Side-chain swaps in a minibinder against an ester cyclase

The starting design was a helical minibinder of 87 residues, which laid its first and fourth helices across the beta strands of its target, an ester cyclase. All structures and changes in binding described here were computed, and none was measured in the lab.

Target sequence: MEPVNLENQYRRYIDYLNERRTDDLHEFVHEELTYNDKPMTRMDYQNYIADDIARIPDLFFDIQHLLICGDSVACRIRFDCTPVNEFRSHSPNGQKISFVEHVFYRFEDGKIRQVWSLLDDQAIAKQLGENKYA

Starting binder sequence: SDDEEAEEAKELLRTIFAQLGISDEEFDALMEAAENKSDSEVMELLFKVFSQHGIPLEMQEILVAMFMKVASELARARRRRRRRRRS

Predicted complex (target, then binder):
Amino acid sequence: MEPVNLENQYRRYIDYLNERRTDDLHEFVHEELTYNDKPMTRMDYQNYIADDIARIPDLFFDIQHLLICGDSVACRIRFDCTPVNEFRSHSPNGQKISFVEHVFYRFEDGKIRQVWSLLDDQAIAKQLGENKYA
Amino acid sequence: SDDEEAEEAKELLRTIFAQLGISDEEFDALMEAAENKSDSEVMELLFKVFSQHGIPLEMQEILVAMFMKVASELARARRRRRRRRRS
Repeated sequence: MEPVNLENQYRRYIDYLNERRTDDLHEFVHEELTYNDKPMTRMDYQNYIADDIARIPDLFFDIQHLLICGDSVACRIRFDCTPVNEFRSHSPNGQKISFVEHVFYRFEDGKIRQVWSLLDDQAIAKQLGENKYA
Repeated sequence: SDDEEAEEAKELLRTIFAQLGISDEEFDALMEAAENKSDSEVMELLFKVFSQHGIPLEMQEILVAMFMKVASELARARRRRRRRRRS
């Protein structure tokens, strides 16, 4: 497997998410994977992403920086989006919020086998938890 | 440029390490160690620091590989800057 192909594979994967092709990730995700140490099927993973998109219809995965190292990928993704349902245990407040995700992947045979997602929960909590009447 | 990319990758790692509870002071010490110690010594130190912060082993392996890659790129960028000044 070629490291240069991994960058193209990952960018195509993100393009699928932004195009809302979340029920068709068999090219990018193994049938079984782990997400933050939790076993998932590809179907579980696809549904998890689809649920986030339902909570935040204007969600856009905006790659800020991408680091490829062997079969591993690290990515910084920025979101500028407007939740319409409960997100990360916070009710929506009608505001557009900005936050970052740092996400790590291990790929096997060109497909995602492991995912580690680190959301900036502080930024989300601050922007959704602040007094809306100020 | 390659020099700007190396610094951007370093800052990416810094923010990741901070999210994992590794302070900027700890991160700076690790980067300094990478300049002054053998690769095996730096890798041992990284595993020790990650274990102290409760980071899962498979995640540690990824972070160590990324850290060593970025440290190597920074070292190469410093050599390129020194060569340009002499020309």

On helix 1, binder L12 rested against target H65 and R76, binder I16 against target H102 and F104, and binder L20 against target L118. Binder T15 and Q19 both hydrogen-bonded to target H102, and Q19 also bonded to the backbone of target L118. Binder P56, in the loop before helix 4, lay on target W116. Along helix 4, binder E58 hydrogen-bonded to target Q114, while binder M59 and L63 together covered target F104 and W116. Farther along, binder M66, K69 and V70 gathered around target L67.

The first candidate combined L12->T, T15->E and A65->F, and the prediction was that binding would drop steeply. The binder no longer took a reliable position on the target. The swaps shortened the side chain facing target H65 and R76, replaced a hydrogen-bond partner of target H102 with an acid, and added a ring near target C69. Any of these could have been responsible.

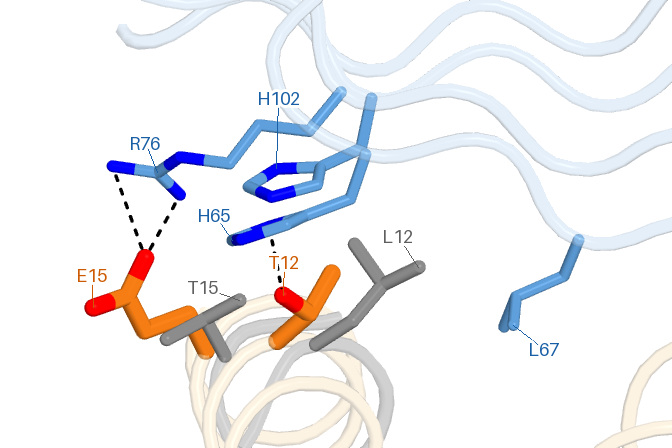
Binder swaps L12->T and T15->E, with old side chains in gray, new ones in orange, and target H65, L67, R76 and H102 in blue. Only one of the repeated predictions is pictured each time, with dashes for its possible hydrogen bonds; the description keeps to bonds found in a majority of the models.

With A9->Q and M66->T, the modelled binder appeared to hold the target far less tightly than the starting design did, and its placement was uncertain. Binder A9 had made no steady contact, but M66 had spread over target L67, C69, S72, V73 and A74. A short, polar threonine probably could not cover that largely nonpolar patch.

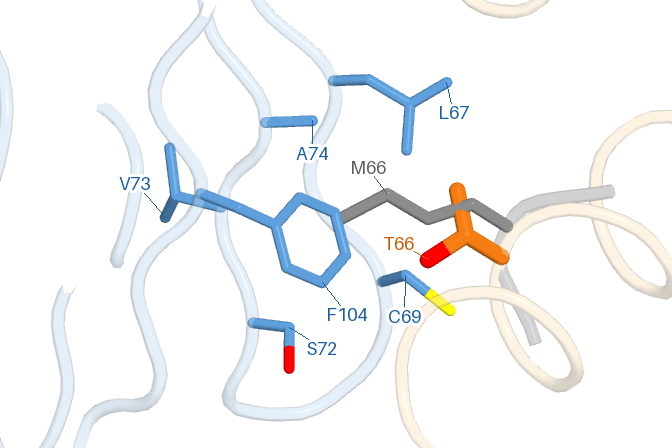
Binder M66->T beside target L67, C69, S72, V73 and A74.

Given P56->S and K69->Y, the candidate was expected to surpass the starting design in binding. Binder S56 traded the proline's contact with target W116 for a hydrogen bond to target D37. Binder Y69 lay against target L67 and C69, without the lysine's contact with target I68. Elsewhere, binder M66 lost part of its patch and binder E58 came close to the like-charged target D37. The new hydrogen bond, or a ring suited to nonpolar neighbours, may have outweighed these costs. Both swaps were kept, and this became the current lead.

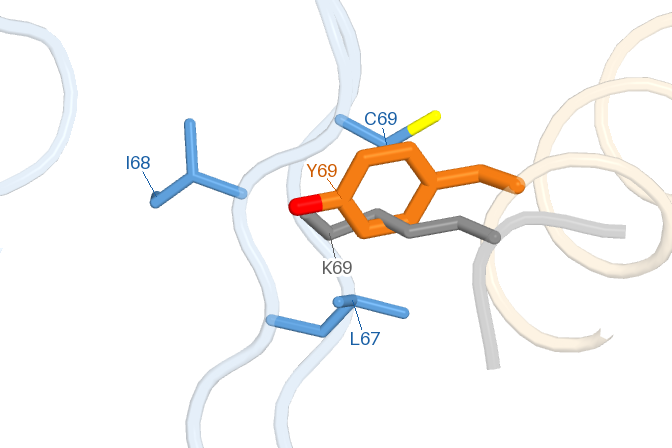
Binder K69->Y beside target L67, I68 and C69.

E58->T with I62->W probably impaired binding severely, according to the prediction. In the current lead, binder I62 on helix 4 sat against target S72, F104 and W116, and binder E58 bonded to target Q114. The candidate had no dependable placement. Tryptophan may have been too large for that site, and threonine is a poorer helix former than glutamate.

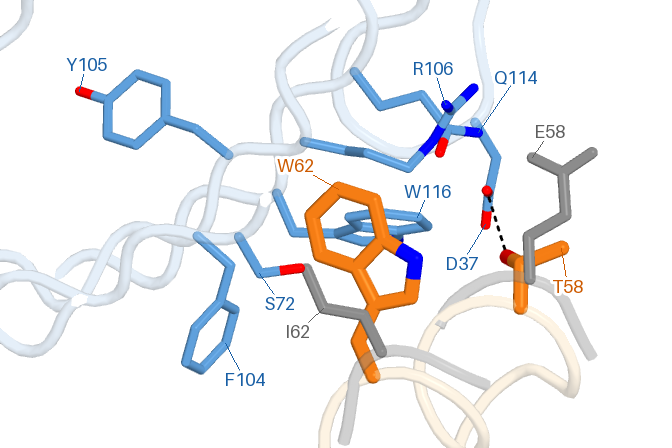
Binder I62->W and E58->T with target D37, S72, F104, Q114 and W116.

When A9->I, E61->I and I62->L were applied, predicted binding fell sharply. Binder A9 had only grazed target L67, and binder E61 had only grazed target R106. Leucine preserved the size and nonpolar character of binder I62. The old contacts did not explain so large a loss, and the new arrangement was too uncertain to read.

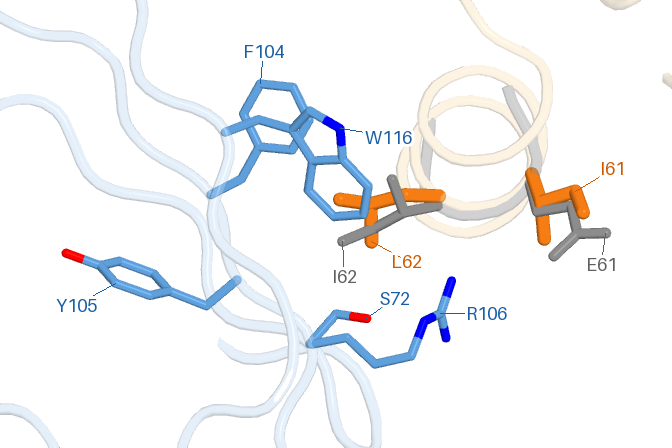
Binder I62->L and E61->I, laid onto the earlier design's pose, near target S72, F104, R106 and W116.

With Q19->Y, I62->F and Y69->N, the binder appeared to bind much more weakly in the prediction and found no settled position. Binder Q19 had hydrogen-bonded to target H102 and the backbone of target L118 and L119, a network that tyrosine was unlikely to reproduce. Asparagine offered target L67 and C69 less nonpolar surface. The effect of the phenylalanine could not be separated from these changes.

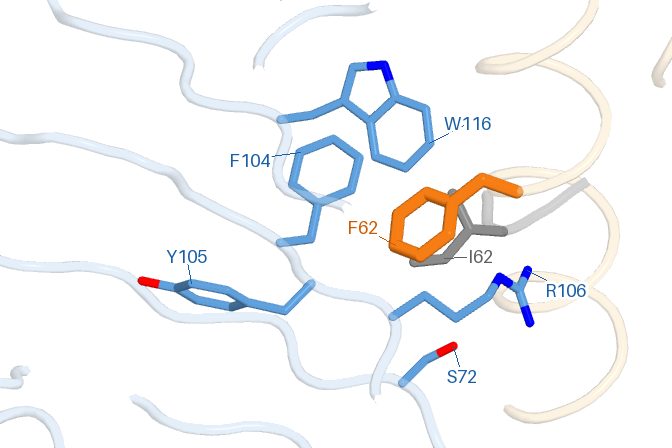
Binder I62->F beside target S72, F104, R106 and W116.

Given L20->W and I62->M, the candidate was expected to fall far short of the current lead in binding. Both swaps kept nonpolar side chains at nonpolar contacts, yet no convincing complex emerged. Tryptophan may have crowded target L118 where binder L20 had fitted, or the flexible methionine may have sat less firmly against target F104 and W116.

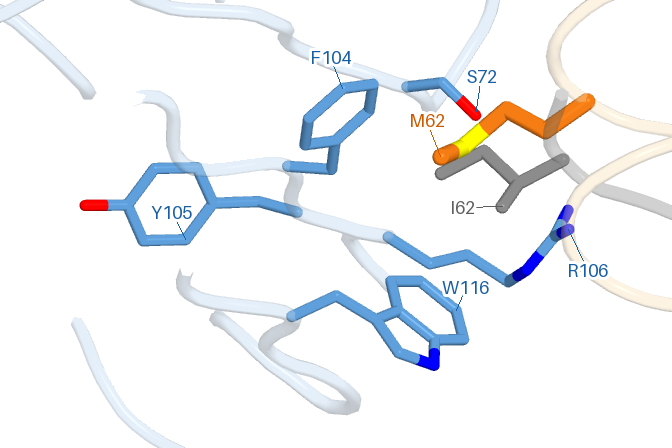
Binder I62->M beside target S72, F104 and W116.

L12->K with M59->F was predicted to impair binding greatly, and left the binder's position in doubt. Binder L12 had touched target H65, A74 and R76, so lysine would have brought a positive charge close to an arginine. At binder position 59, a rigid ring may have fitted target F104 and W116 less readily than methionine had.

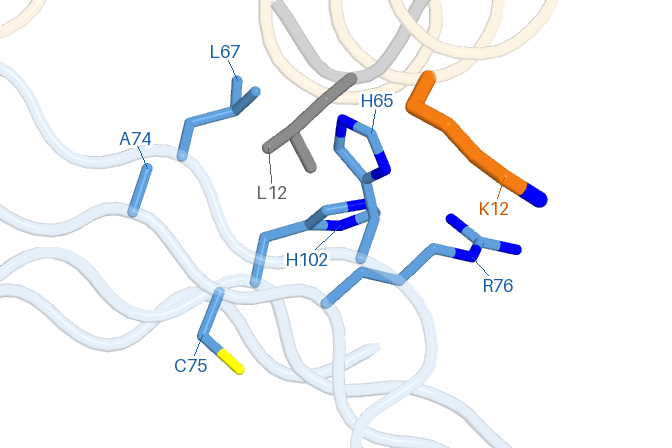
Binder L12->K beside target H65, L67, A74 and R76.

When Q19->H and Y69->E were applied, computed binding went far down, with no trustworthy new contacts. Histidine can form hydrogen bonds, but it probably lacked the geometry with which binder Q19 bridged target H102 and the nearby backbone. Glutamate put a charge where the tyrosine ring had covered target L67 and C69.

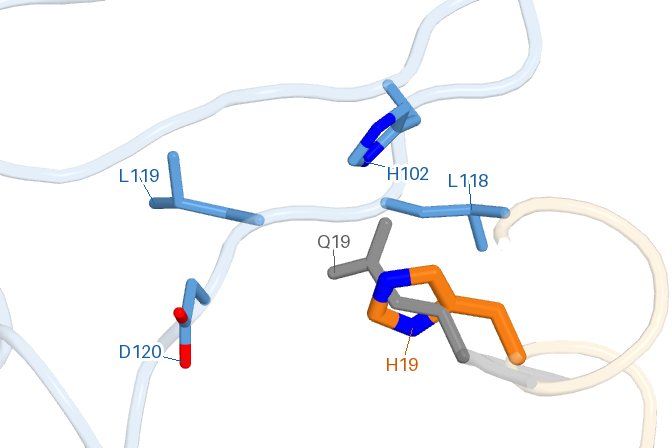
Binder Q19->H beside target H102, L118, L119 and D120.

With M59->L and I62->F, the modelled binder appeared to hold the target more tightly. Binder L59 kept the contacts with target F104 and W116. Binder F62 retained target S72, F104 and W116 and also reached target R106, while binder A9 and M66 gained contact with target L67. The ring plausibly filled this aromatic patch better, perhaps helped by the compact leucine beside it. I62->F had earlier been part of a losing candidate, so its companions evidently mattered. Both swaps were carried into the current lead.

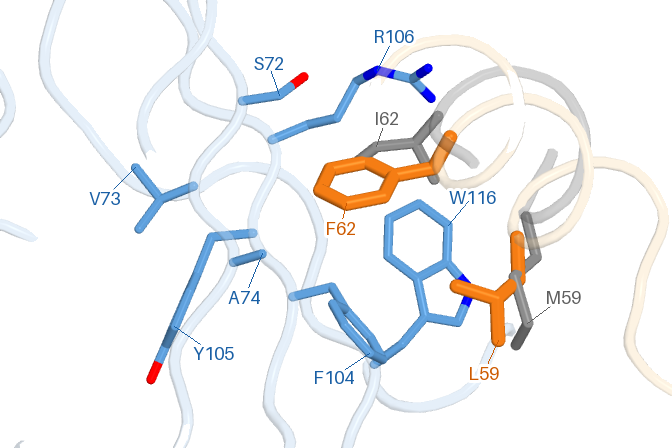
Binder I62->F and M59->L with target S72, F104, R106 and W116.

Given L63->F and M66->F, the candidate was expected to bind far less well than the current lead, and it could not be placed reliably. Binder L63 had touched target F104, and binder M66 had lain over target L67, C69, S72 and V73. Two more rings next to binder F62 may have overfilled this face of helix 4.

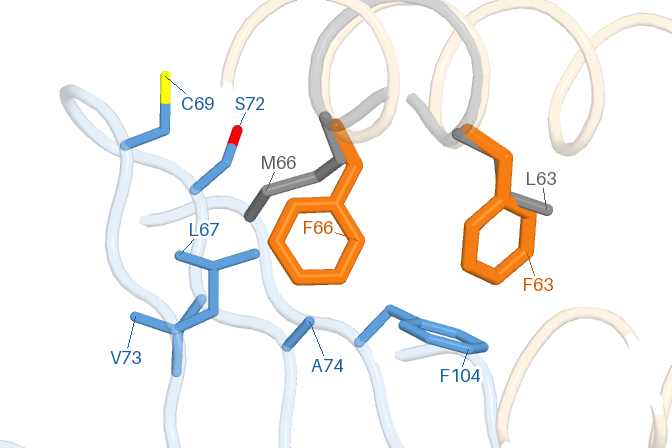
Binder M66->F and L63->F, laid onto the earlier design's pose, near target L67, C69, S72 and F104.

Q19->F with E61->D probably weakened binding greatly, as computed. Binder F19 lay against target H102, L118 and D120, but could not make the glutamine's hydrogen bonds. Binder T15 also lost its bond to target H102 and its contact with target R76. Binder D61 made no steady contact where E61 had brushed target R106. The loss of polar contacts on helix 1 seemed the likelier cause, although the swaps were not tested apart.

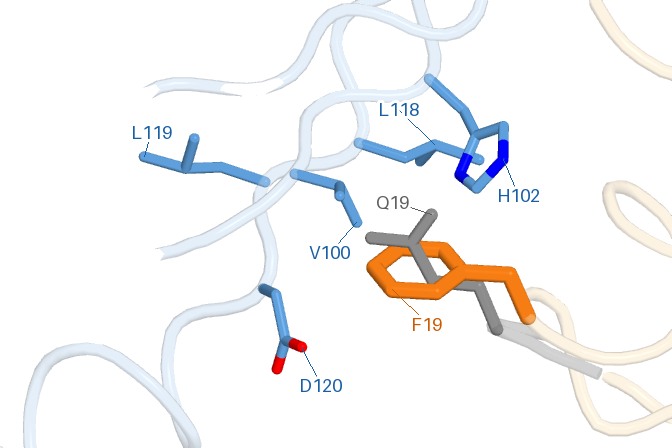
Binder Q19->F beside target H102, L118, L119 and D120.

When I16->H and S56->Y were applied, predicted binding dropped heavily and the binder had no clear seat. Histidine brought a polar ring to the place where binder I16 had met target H102 and F104. Tyrosine kept a hydroxyl at binder position 56, but probably held it too far out to repeat the serine's bond to target D37.

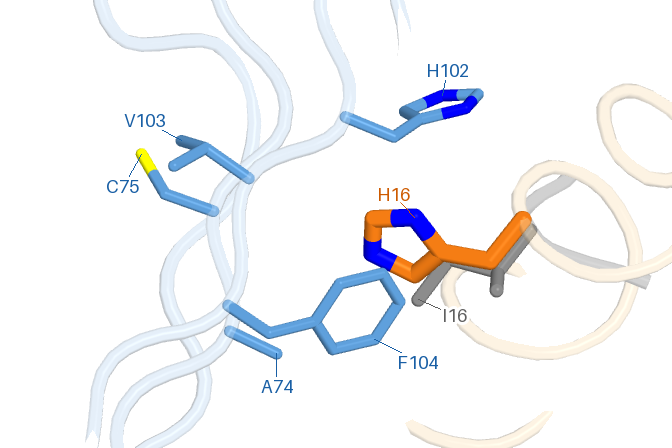
Binder I16->H beside target A74, H102 and F104.

With S56->T, L59->K and E61->P, the modelled binder appeared to bind far less tightly, and its orientation was unresolved. Lysine placed a charge where binder L59 had met target F104 and W116, and proline could have disrupted helix 4. Either seemed more damaging than threonine, which retained a hydroxyl for target D37.

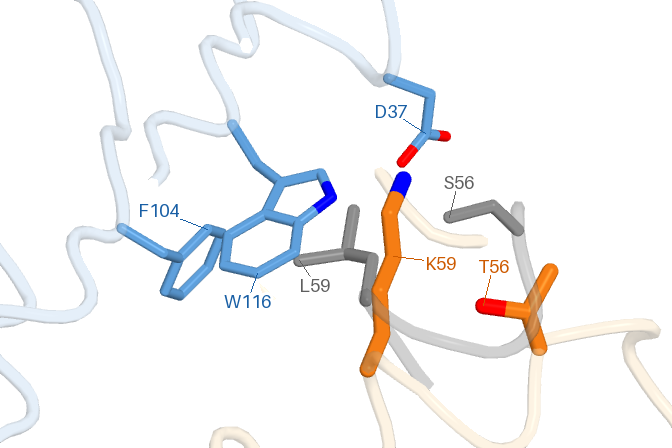
Binder L59->K and S56->T with target D37, F104 and W116.

Given A9->N, M43->K and E58->G, the candidate was expected to bind better than the current lead. Binder N9 stayed against target L67 and added a hydrogen bond to target H65. Binder G58 only skimmed target D37 and W116, giving up the bond to target Q114 but removing an acid from beside D37. Binder position 43, on helix 3, made no steady contact before or after. The new bond and the relief of charge repulsion were both plausible contributors, and all three swaps joined the current lead.

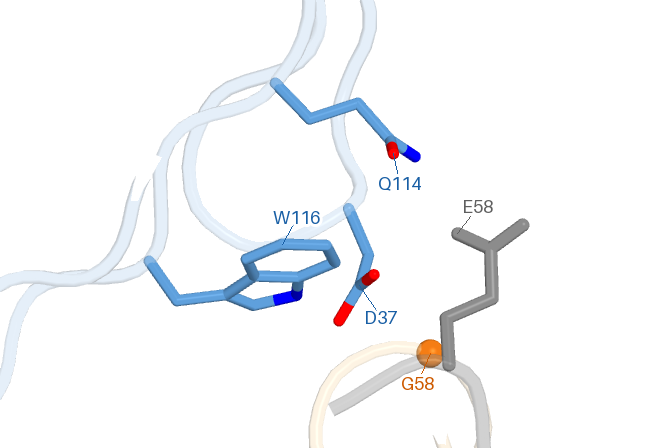
Binder E58->G beside target D37, Q114 and W116.

L20->V with M66->W was predicted to impair binding badly, and no well-defined complex remained. Valine shortened the side chain that had reached target L118. Tryptophan was probably too bulky and rigid for the place binder M66 had occupied against target L67, C69 and S72.

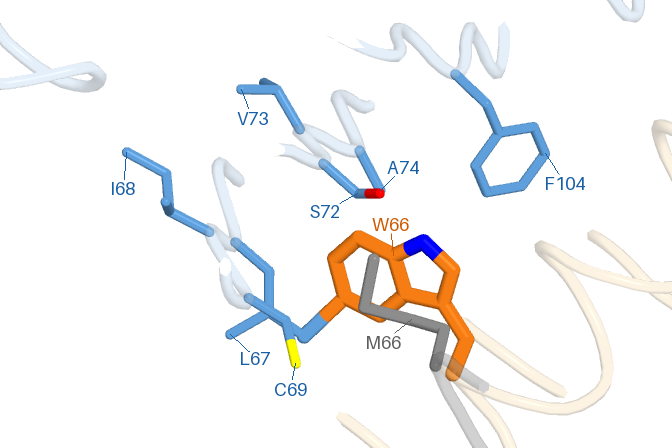
Binder M66->W beside target L67, C69, S72 and F104.

When E8->D, L12->H and F62->L were applied, predicted binding stayed about flat. Binder D8 met target H65 more fully than E8 had. Binder H12 hydrogen-bonded to target H65, kept target R76, and exchanged target L67 for target L66, A74 and C75. Binder L62 touched the same residues as F62. However, binder N9 lost its bond to target H65, and binder Q19 lost its bonds to target H102 and L118. Gains and losses may have cancelled, and the swaps were not kept.

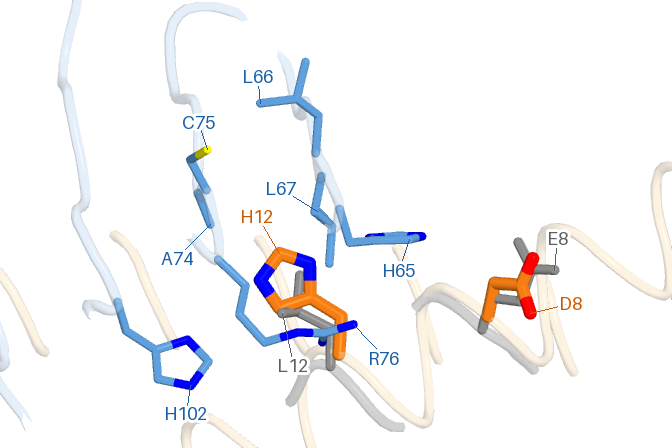
Binder L12->H and E8->D with target H65, L66, A74, C75 and R76.

The best design overall carried A9->N, M43->K, P56->S, E58->G, M59->L, I62->F and K69->Y. It was predicted to bind far better than the starting design, and its interface was modelled with confidence.

Final binder sequence: SDDEEAEENKELLRTIFAQLGISDEEFDALMEAAENKSDSEVKELLFKVFSQHGISLGLQEFLVAMFMYVASELARARRRRRRRRRS

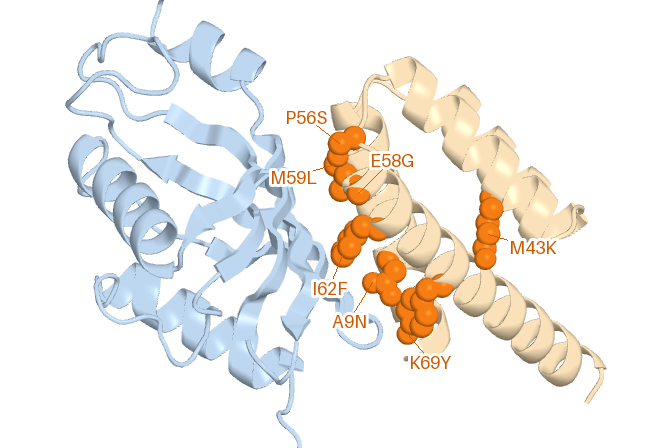
The whole final complex, with the target in pale blue, the binder in pale orange, and side chains that differ from the start as orange spheres.

The predictions favored a binder that covered the target's strands with closely fitted nonpolar side chains and bordered them with hydrogen bonds. Binder I16, L59, F62 and L63 covered the aromatic patch at target F104 and W116, with leucine also tolerated at position 62 in one combination. Binder M66 and Y69 covered target L67 and C69, and binder L20 met target L118. The favored polar partners were binder N9 for target H65, binder T15 and Q19 for target H102, Q19 again for the backbone of target L118 and L119, and binder S56 for target D37. Binder position 12 accepted leucine or, with accompanying swaps, histidine, and the best design had no acid at position 58 beside target D37.

The predictions disfavored every candidate that replaced binder M66 or put a ring in place of Q19. They also went against candidates with lysine at binder position 12 or 59, glutamate at 15 or 69, tryptophan at 20 or 62, or proline within helix 4. Because every swap came with others, these preferences were firmer for the combinations than for any single residue.